# Changes to a nanobody against an Enterococcus ParA family protein

The starting design was a nanobody (VHH) modelled against a ParA family protein from Enterococcus, resting on a patch of helices and loops. All structures were computed, and each verdict on binding is a prediction from the modelled interface, not a measurement.

Target: MVAKKYVIGNFKGGVGKSTCAQMLGFESAVNEGKRTLIIDLDMQGNTSDVMNLTHMNFTNEEGGGEGEPIVYENTVTDVLINNLPPKEAVYKVINNLYILPADMSFEMYDDWIKGQYNDSLSQFKYMKEKLEPLFDEFDVIYLDVPPSISVYSKSAMYIADWAIVVLQTQVKSMRNAMQYLEYMDFFVKEFDT

Starting design: QVQLVESGGGLVQAGGSLRLSCAVSGRPLSYFSSGWFRQAPGKEREFVATISSSGDRTLYADSVKGRFTISRDTAKNMVFLQMNSLKIEDTALYYCAVSLTRNPKLFAQPQYVNYWGQGTQVTVSS

The two are predicted to dock like this:
Amino acid sequence: MVAKKYVIGNFKGGVGKSTCAQMLGFESAVNEGKRTLIIDLDMQGNTSDVMNLTHMNFTNEEGGGEGEPIVYENTVTDVLINNLPPKEAVYKVINNLYILPADMSFEMYDDWIKGQYNDSLSQFKYMKEKLEPLFDEFDVIYLDVPPSISVYSKSAMYIADWAIVVLQTQVKSMRNAMQYLEYMDFFVKEFDT
Amino acid sequence: QVQLVESGGGLVQAGGSLRLSCAVSGRPLSYFSSGWFRQAPGKEREFVATISSSGDRTLYADSVKGRFTISRDTAKNMVFLQMNSLKIEDTALYYCAVSLTRNPKLFAQPQYVNYWGQGTQVTVSS
């Protein structure tokens, strides 16, 4: 069956988005036993770094030291810009939990995709088509995006079945989350997704 | 717009040295694996050397190991190739190249290079 796909977002950084992605990924993989993929679409790569720490902590041997880090040879940039098969950029973090990592090279994607397609819908469809081979390989996919409205977050909204809006208990976070939900409603109506 | 401009090519006697430079503009060099390819007349473009985007990994073609050294200056956004003990067979048009891949083995394949320079001629005479 096709994976259930979730975009994790908010307008503002610093609201614990990467932590939320880690916790949701871990819950799906460990407690629910689902084959779970996190696709990092944030060029800062914070979630990719957190997944590496998770790997090191959970593969720790009986000696009490940290396990070996994952060497991310390939990233989402290779998949989308260099046409690398997406499975070659997927790394196992722990049992049932996988990451497709990002780094700062992914900043180039914004200019690159706009050079490939003049219209937004074609840009979003491109990302979906390139990632689509992964959709049958996993039960759950989390798309982790930058904390702004951008080609990264919009493409993820186009791909995802559901959105997870990260909140803090402050009034300011509530306004940001409501603005994000309002934009998502517009996006669904504009792009029929 | 990423642009690459090479300099430092020229004529040199066998056994001599040259240093090629490549100025990268448009984006920080830290985004890219950087390197050099070369093309002799009638031959396909071949990989020479690369340095990873983090600067901690290098890869050289077997034909240049021990003679050529790749380096970069991220503050000046420049890539360098120090070519020592030059041989006649090193004569070629040398291209600066950058790739968004961090994997040196992918960089070594021309289809994974995202941006190319115009090339600078190196001619080694006997």

Numbering is sequential along each chain, not by an antibody scheme. In CDR1, R27 formed salt bridges with target E107 and D111, and Y31 hydrogen-bonded to E107. In CDR2, R57 paired with target E73. CDR3 supplied the rest, with L100 against target I81 and M108, residues 101–103 along the target's E73–D78 stretch, Y112 and N114 at target N82, and Y115 on target M108.

## 1. S54→V + L100→F

S54 in CDR2 had no steady target contact, while L100 lay against target T77, I81, S105 and M108. The calculation disfavored the pair. V54 made no contact, and F100 kept leucine's partners. Nearby, binder T101 and N103 lost their original hydrogen bonds to target D78 and N74, although T101 formed new ones.

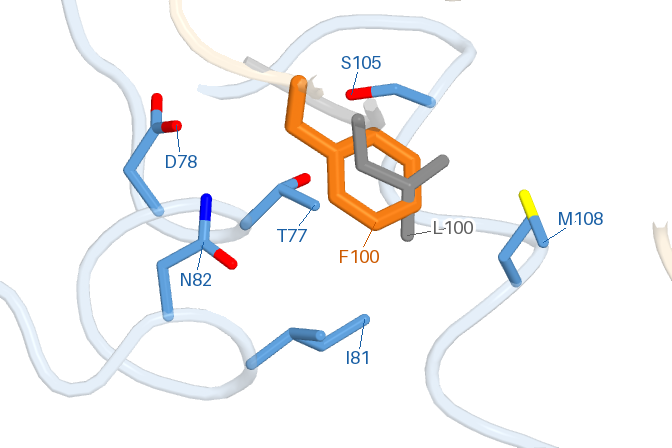
L100→F is shown with the old side chain gray, the new one orange, and target residues including I81 and M108 blue. Here and below, any dashes link polar atoms that lie close in one sampled model; the discussion ignores those that don't recur across predictions.

## 2. L100→F

L100, on the target's I81/M108 patch, was changed alone. By the model, this variant was less likely to bind. The ring kept the same partners and binder F32 reached target M108, but the same original hydrogen bonds disappeared as backbone bonds formed. The loop may have accommodated the larger residue poorly.

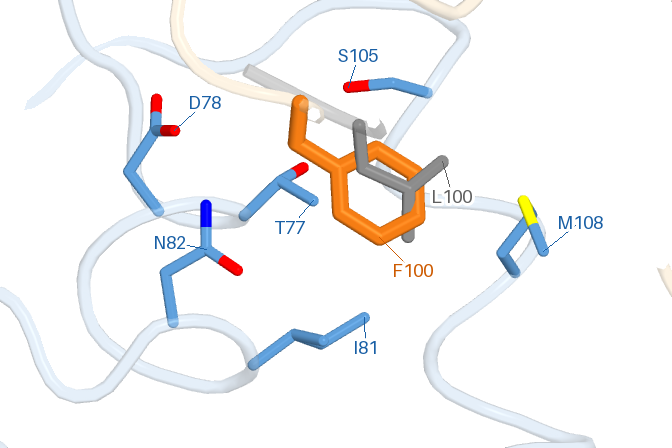
L100→F is shown beside target T77, I81, S105 and M108.

## 3. L100→F + N103→S

The same ring was combined with a change at binder N103, which had touched target E73 and hydrogen-bonded to N74. The calculation placed this variant about level with the parent. S103 kept only the E73 contact. Comparison with step 2 suggested that the smaller residue offset the ring's cost.

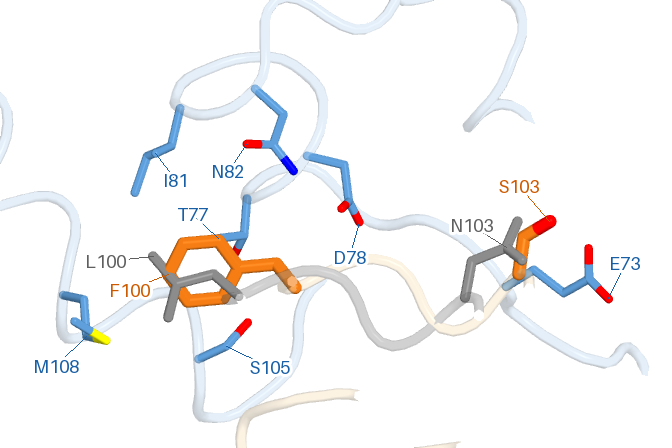
L100→F + N103→S is shown with target E73, I81 and M108.

## 4. N103→S + P110→G

Binder N103 had contacted target E73 and N74, whereas P110, further along CDR3, had no steady partner. This combination was disfavored by the calculation. S103 only grazed E73, L100 lost target S105 and M108, and T101 lost its bond to target D78, suggesting a less well seated loop.

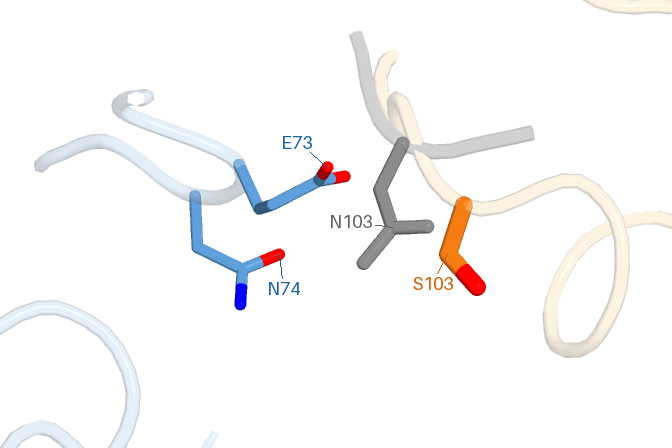
N103→S is shown beside target E73 and N74.

## 5. L100→F + P110→G

L100, on the target's I81/M108 patch, was replaced together with the noncontacting P110. The calculation favored this design, which became the parent. F100 held the patch, binder F32 gained target M108, and T101 bonded to target N74. G110 touched nothing on the target, yet it alone distinguished this design from step 2. Its flexible backbone may have let the loop settle around the ring.

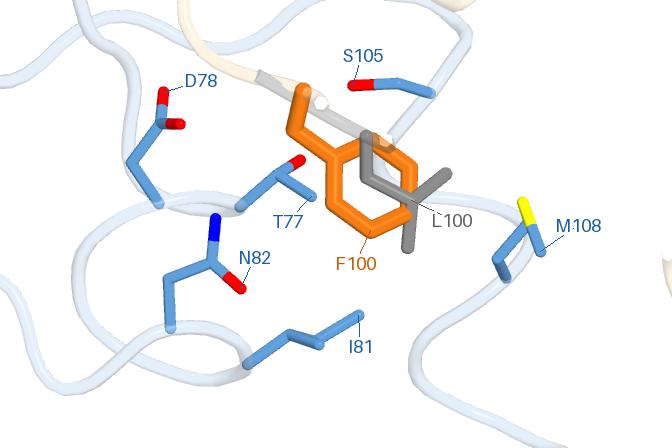
L100→F is shown among target T77, I81, S105 and M108.

## 6. S54→V

Binder S54 still lacked a steady target contact. With valine there, the design was about as likely to bind, by the model, and the parent stayed. V54 also found no partner, which probably explained the indifference.

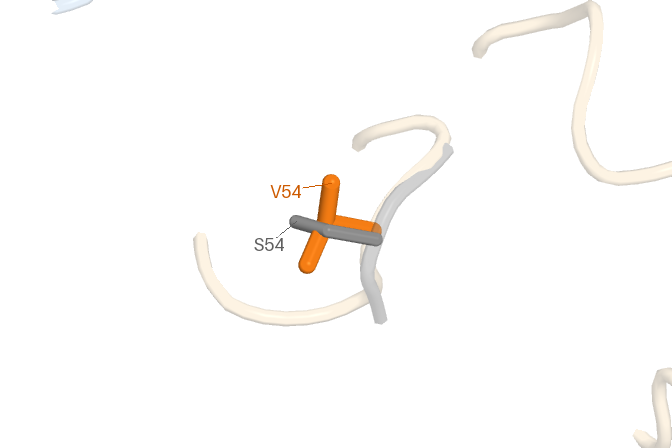
S54→V is shown with no target residue close enough to draw.

## 7. Y31→F + F100→L

Y31 had lain against target M104, S105, E107 and M108 and hydrogen-bonded to E107, while F100 covered the adjoining patch. The calculation strongly disfavored the pair. No reliable pose emerged. Losing the tyrosine hydroxyl, the ring at position 100, or both could have been responsible.

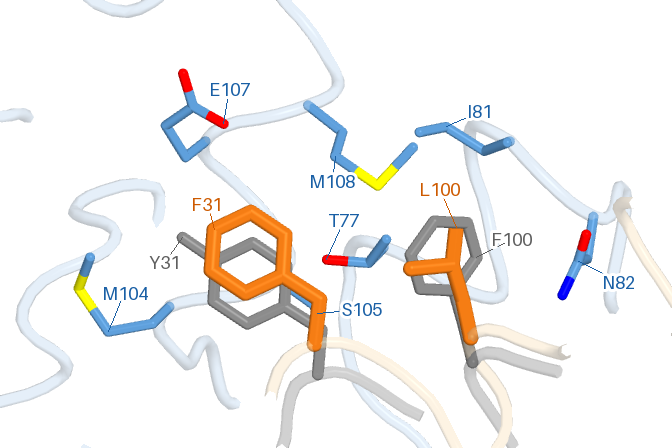
Y31→F + F100→L is shown with target I81, M104, E107 and M108.

## 8. F100→Y

This change added a hydroxyl to the ring contacting target T77, I81, S105 and M108. Binding became far less likely, by the model. The nanobody could not be placed with confidence; plausibly, the largely nonpolar patch offered the hydroxyl neither room nor a suitable partner.

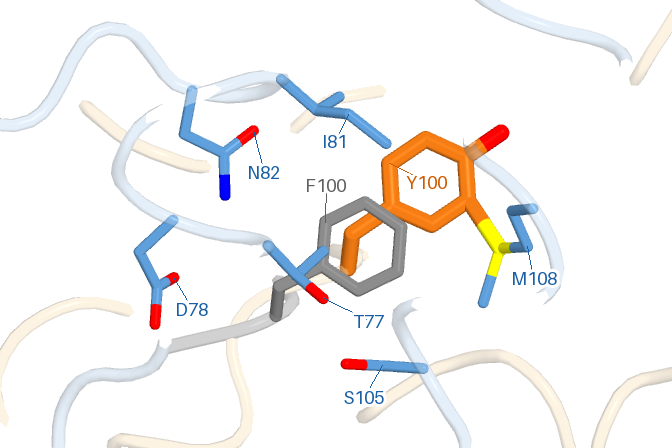
F100→Y is shown beside target T77, I81, S105 and M108.

## 9. F100→Y + R102→G

Tyrosine at the same patch was paired with a change at R102, which had a backbone hydrogen bond with target E73 and a salt bridge with target D103. The variant was strongly disfavored by the calculation. Its placement was uncertain, and since tyrosine alone had a similar effect, glycine's share could not be judged.

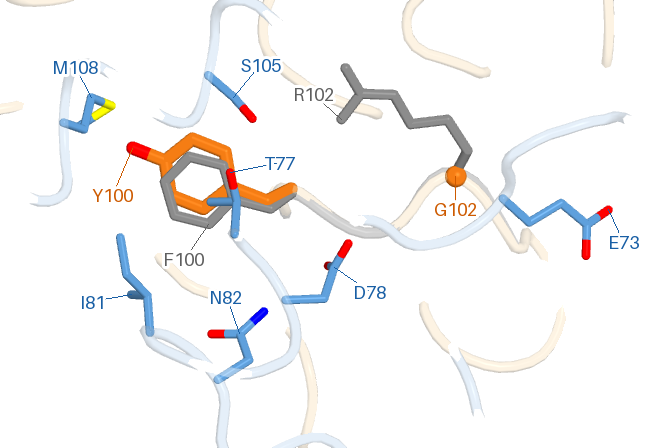
F100→Y + R102→G is laid onto the parent's pose near target E73, I81 and M108.

## 10. F32→L + N103→F

F32 in CDR1 had touched target M108, and binder N103 had hydrogen-bonded to target E73. By the model, the result was much less likely to bind. No dependable pose was found. A bulky ring may have crowded the target's E73 loop, but the loss of F32 could also have mattered.

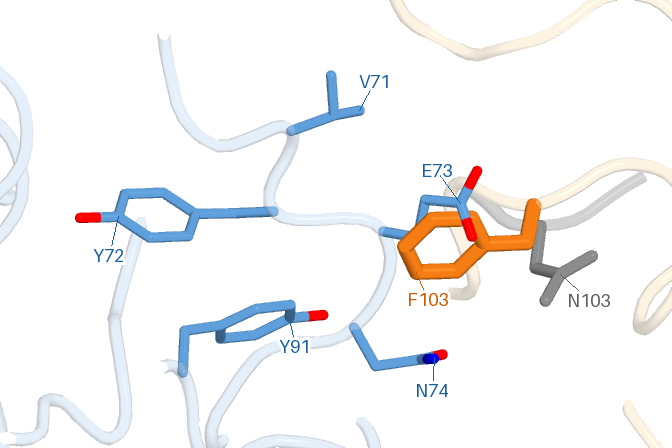
N103→F is laid onto the parent's pose beside target Y72, E73 and N74.

## 11. Y31→S + S52→G

Y31 had rested on the target helix carrying M104, E107 and M108, while S52 in CDR2 had no steady contact. The calculation disfavored these changes by a wide margin. The new contacts could not be assigned. Losing the tyrosine was a plausible cause, though it was not isolated.

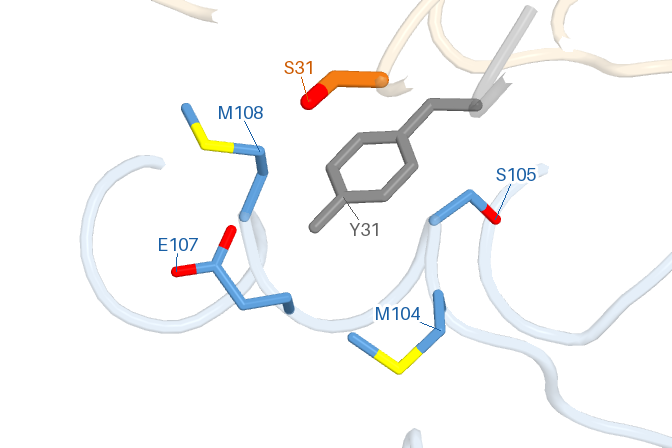
Y31→S is shown with target M104, S105, E107 and M108.

## 12. N103→S

Binder N103, which touched and hydrogen-bonded to target E73, was changed alone. The variant was more likely to bind, by the model, and became the parent. S103 still touched E73 but lost the bond, so the contacts did not explain the gain. As in step 3, a small residue may have suited the loop carrying F100.

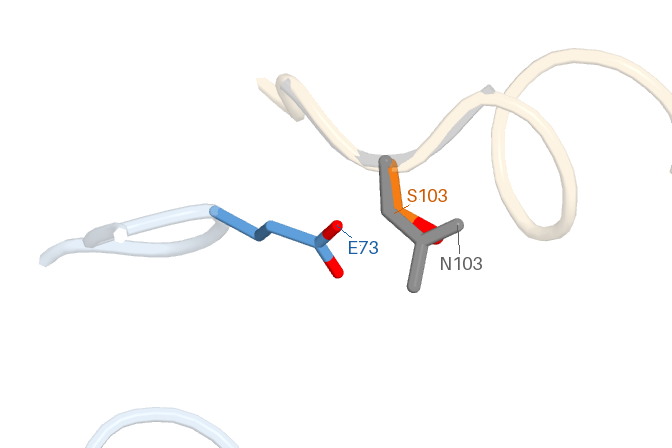
N103→S is shown next to target E73.

## 13. L106→V

L106 in CDR3 only brushed target N74 and L84. Shortening it was strongly disfavored by the calculation. V106 had no steady target contact. So small a loss hardly accounted for the result, and leucine may instead have supported the loop's shape.

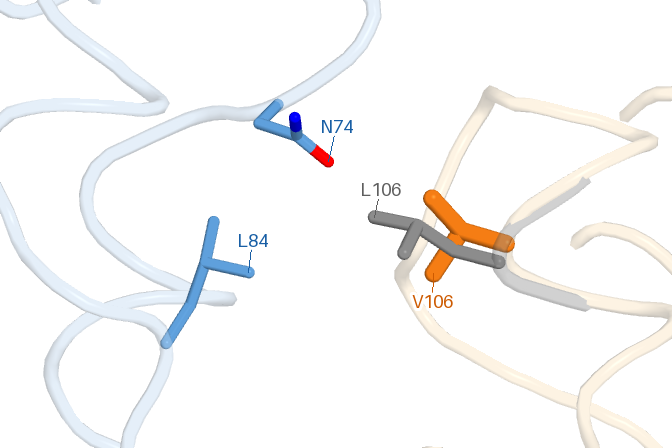
L106→V is shown near target N74 and L84.

## 14. Y31→Q + Y112→I

Y31 had covered the target helix around E107, while Y112 touched target L84 and made a backbone hydrogen bond to N82. The model rated binding less likely. The nanobody adopted a different pose, in which Q31 retained target M104 and the E107 bond, and I112 merely skimmed target N52 and I70. Either ring may have helped hold the earlier orientation.

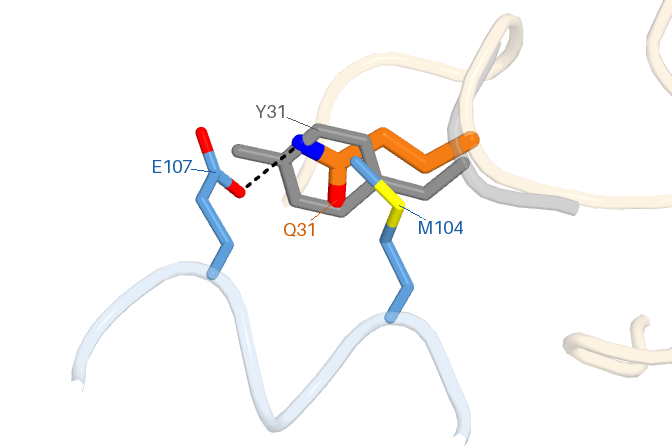
Y31→Q is shown near target M104 and E107, with the parent laid onto the new pose.

## 15. D56→G + Q111→K

Neither D56 in CDR2 nor Q111 in CDR3 contacted the target steadily. The pair was favored by the calculation and carried forward. The new residues made no steady contacts either. The shift toward positive charge may have suited this acidic site, but neither change was tested alone.

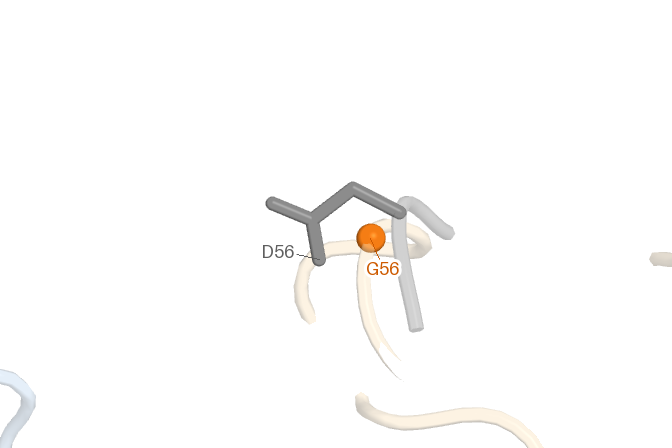
D56→G is shown with no target residue near enough to draw.

## 16. T101→S + R102→D

T101 had hydrogen-bonded to target N74 and D78, and R102 had engaged target E73 and D103. The calculation showed no clear preference, so the parent remained. S101 preserved both bonds, and D102 kept the packing and backbone bond with E73 but lost the salt bridge. That bridge therefore appeared dispensable.

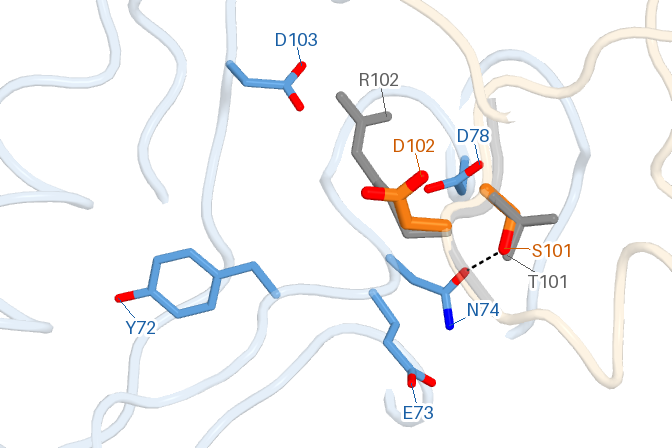
T101→S + R102→D is shown with target E73, N74, D78 and D103.

## 17. T101→N + Y112→L

T101 had bonded to target N74 and D78, while Y112 lay against target N82 and L84. By the model, this variant was far less likely to bind. It gave no trustworthy pose. Asparagine may have fitted poorly where a small hydroxyl residue served, or the lost aromatic ring may have mattered.

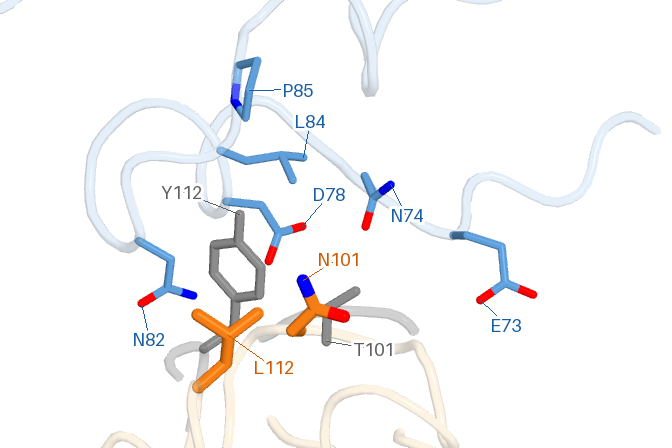
T101→N + Y112→L is shown with target N74, D78, N82 and L84.

## The final design and the target's preferences

The best design came from step 15 and carried D56→G + L100→F + N103→S + P110→G + Q111→K. The calculation strongly favored it over the start, and its predicted interface was moderately confident.

Final design: QVQLVESGGGLVQAGGSLRLSCAVSGRPLSYFSSGWFRQAPGKEREFVATISSSGGRTLYADSVKGRFTISRDTAKNMVFLQMNSLKIEDTALYYCAVSFTRSPKLFAQGKYVNYWGQGTQVTVSS

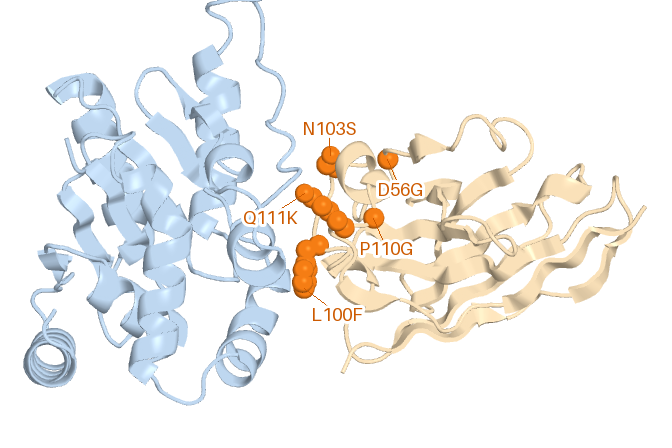
The final complex is shown with the target pale blue, the binder pale orange, and side chains differing from the start as orange spheres.

The predictions favored aromatic coverage of the target's helices: binder F100 on I81 and M108, provided glycine occupied binder position 110, and binder Y31 on M104 and M108 with a hydrogen bond to E107. Binder Y112 and N114 held the target's N82 edge, while R27 and R57 paired with target E107 and E73.

Along the target's E73–D78 stretch, the predictions supported small hydroxyl residues at binder positions 101 and 103 and a backbone hydrogen bond from 102, whose charge seemed to matter little. They argued against tyrosine at binder position 100 and valine at 106. With less certainty, because those changes came in pairs, they also argued against replacing binder Y31 or Y112, or placing a bulky ring at 103.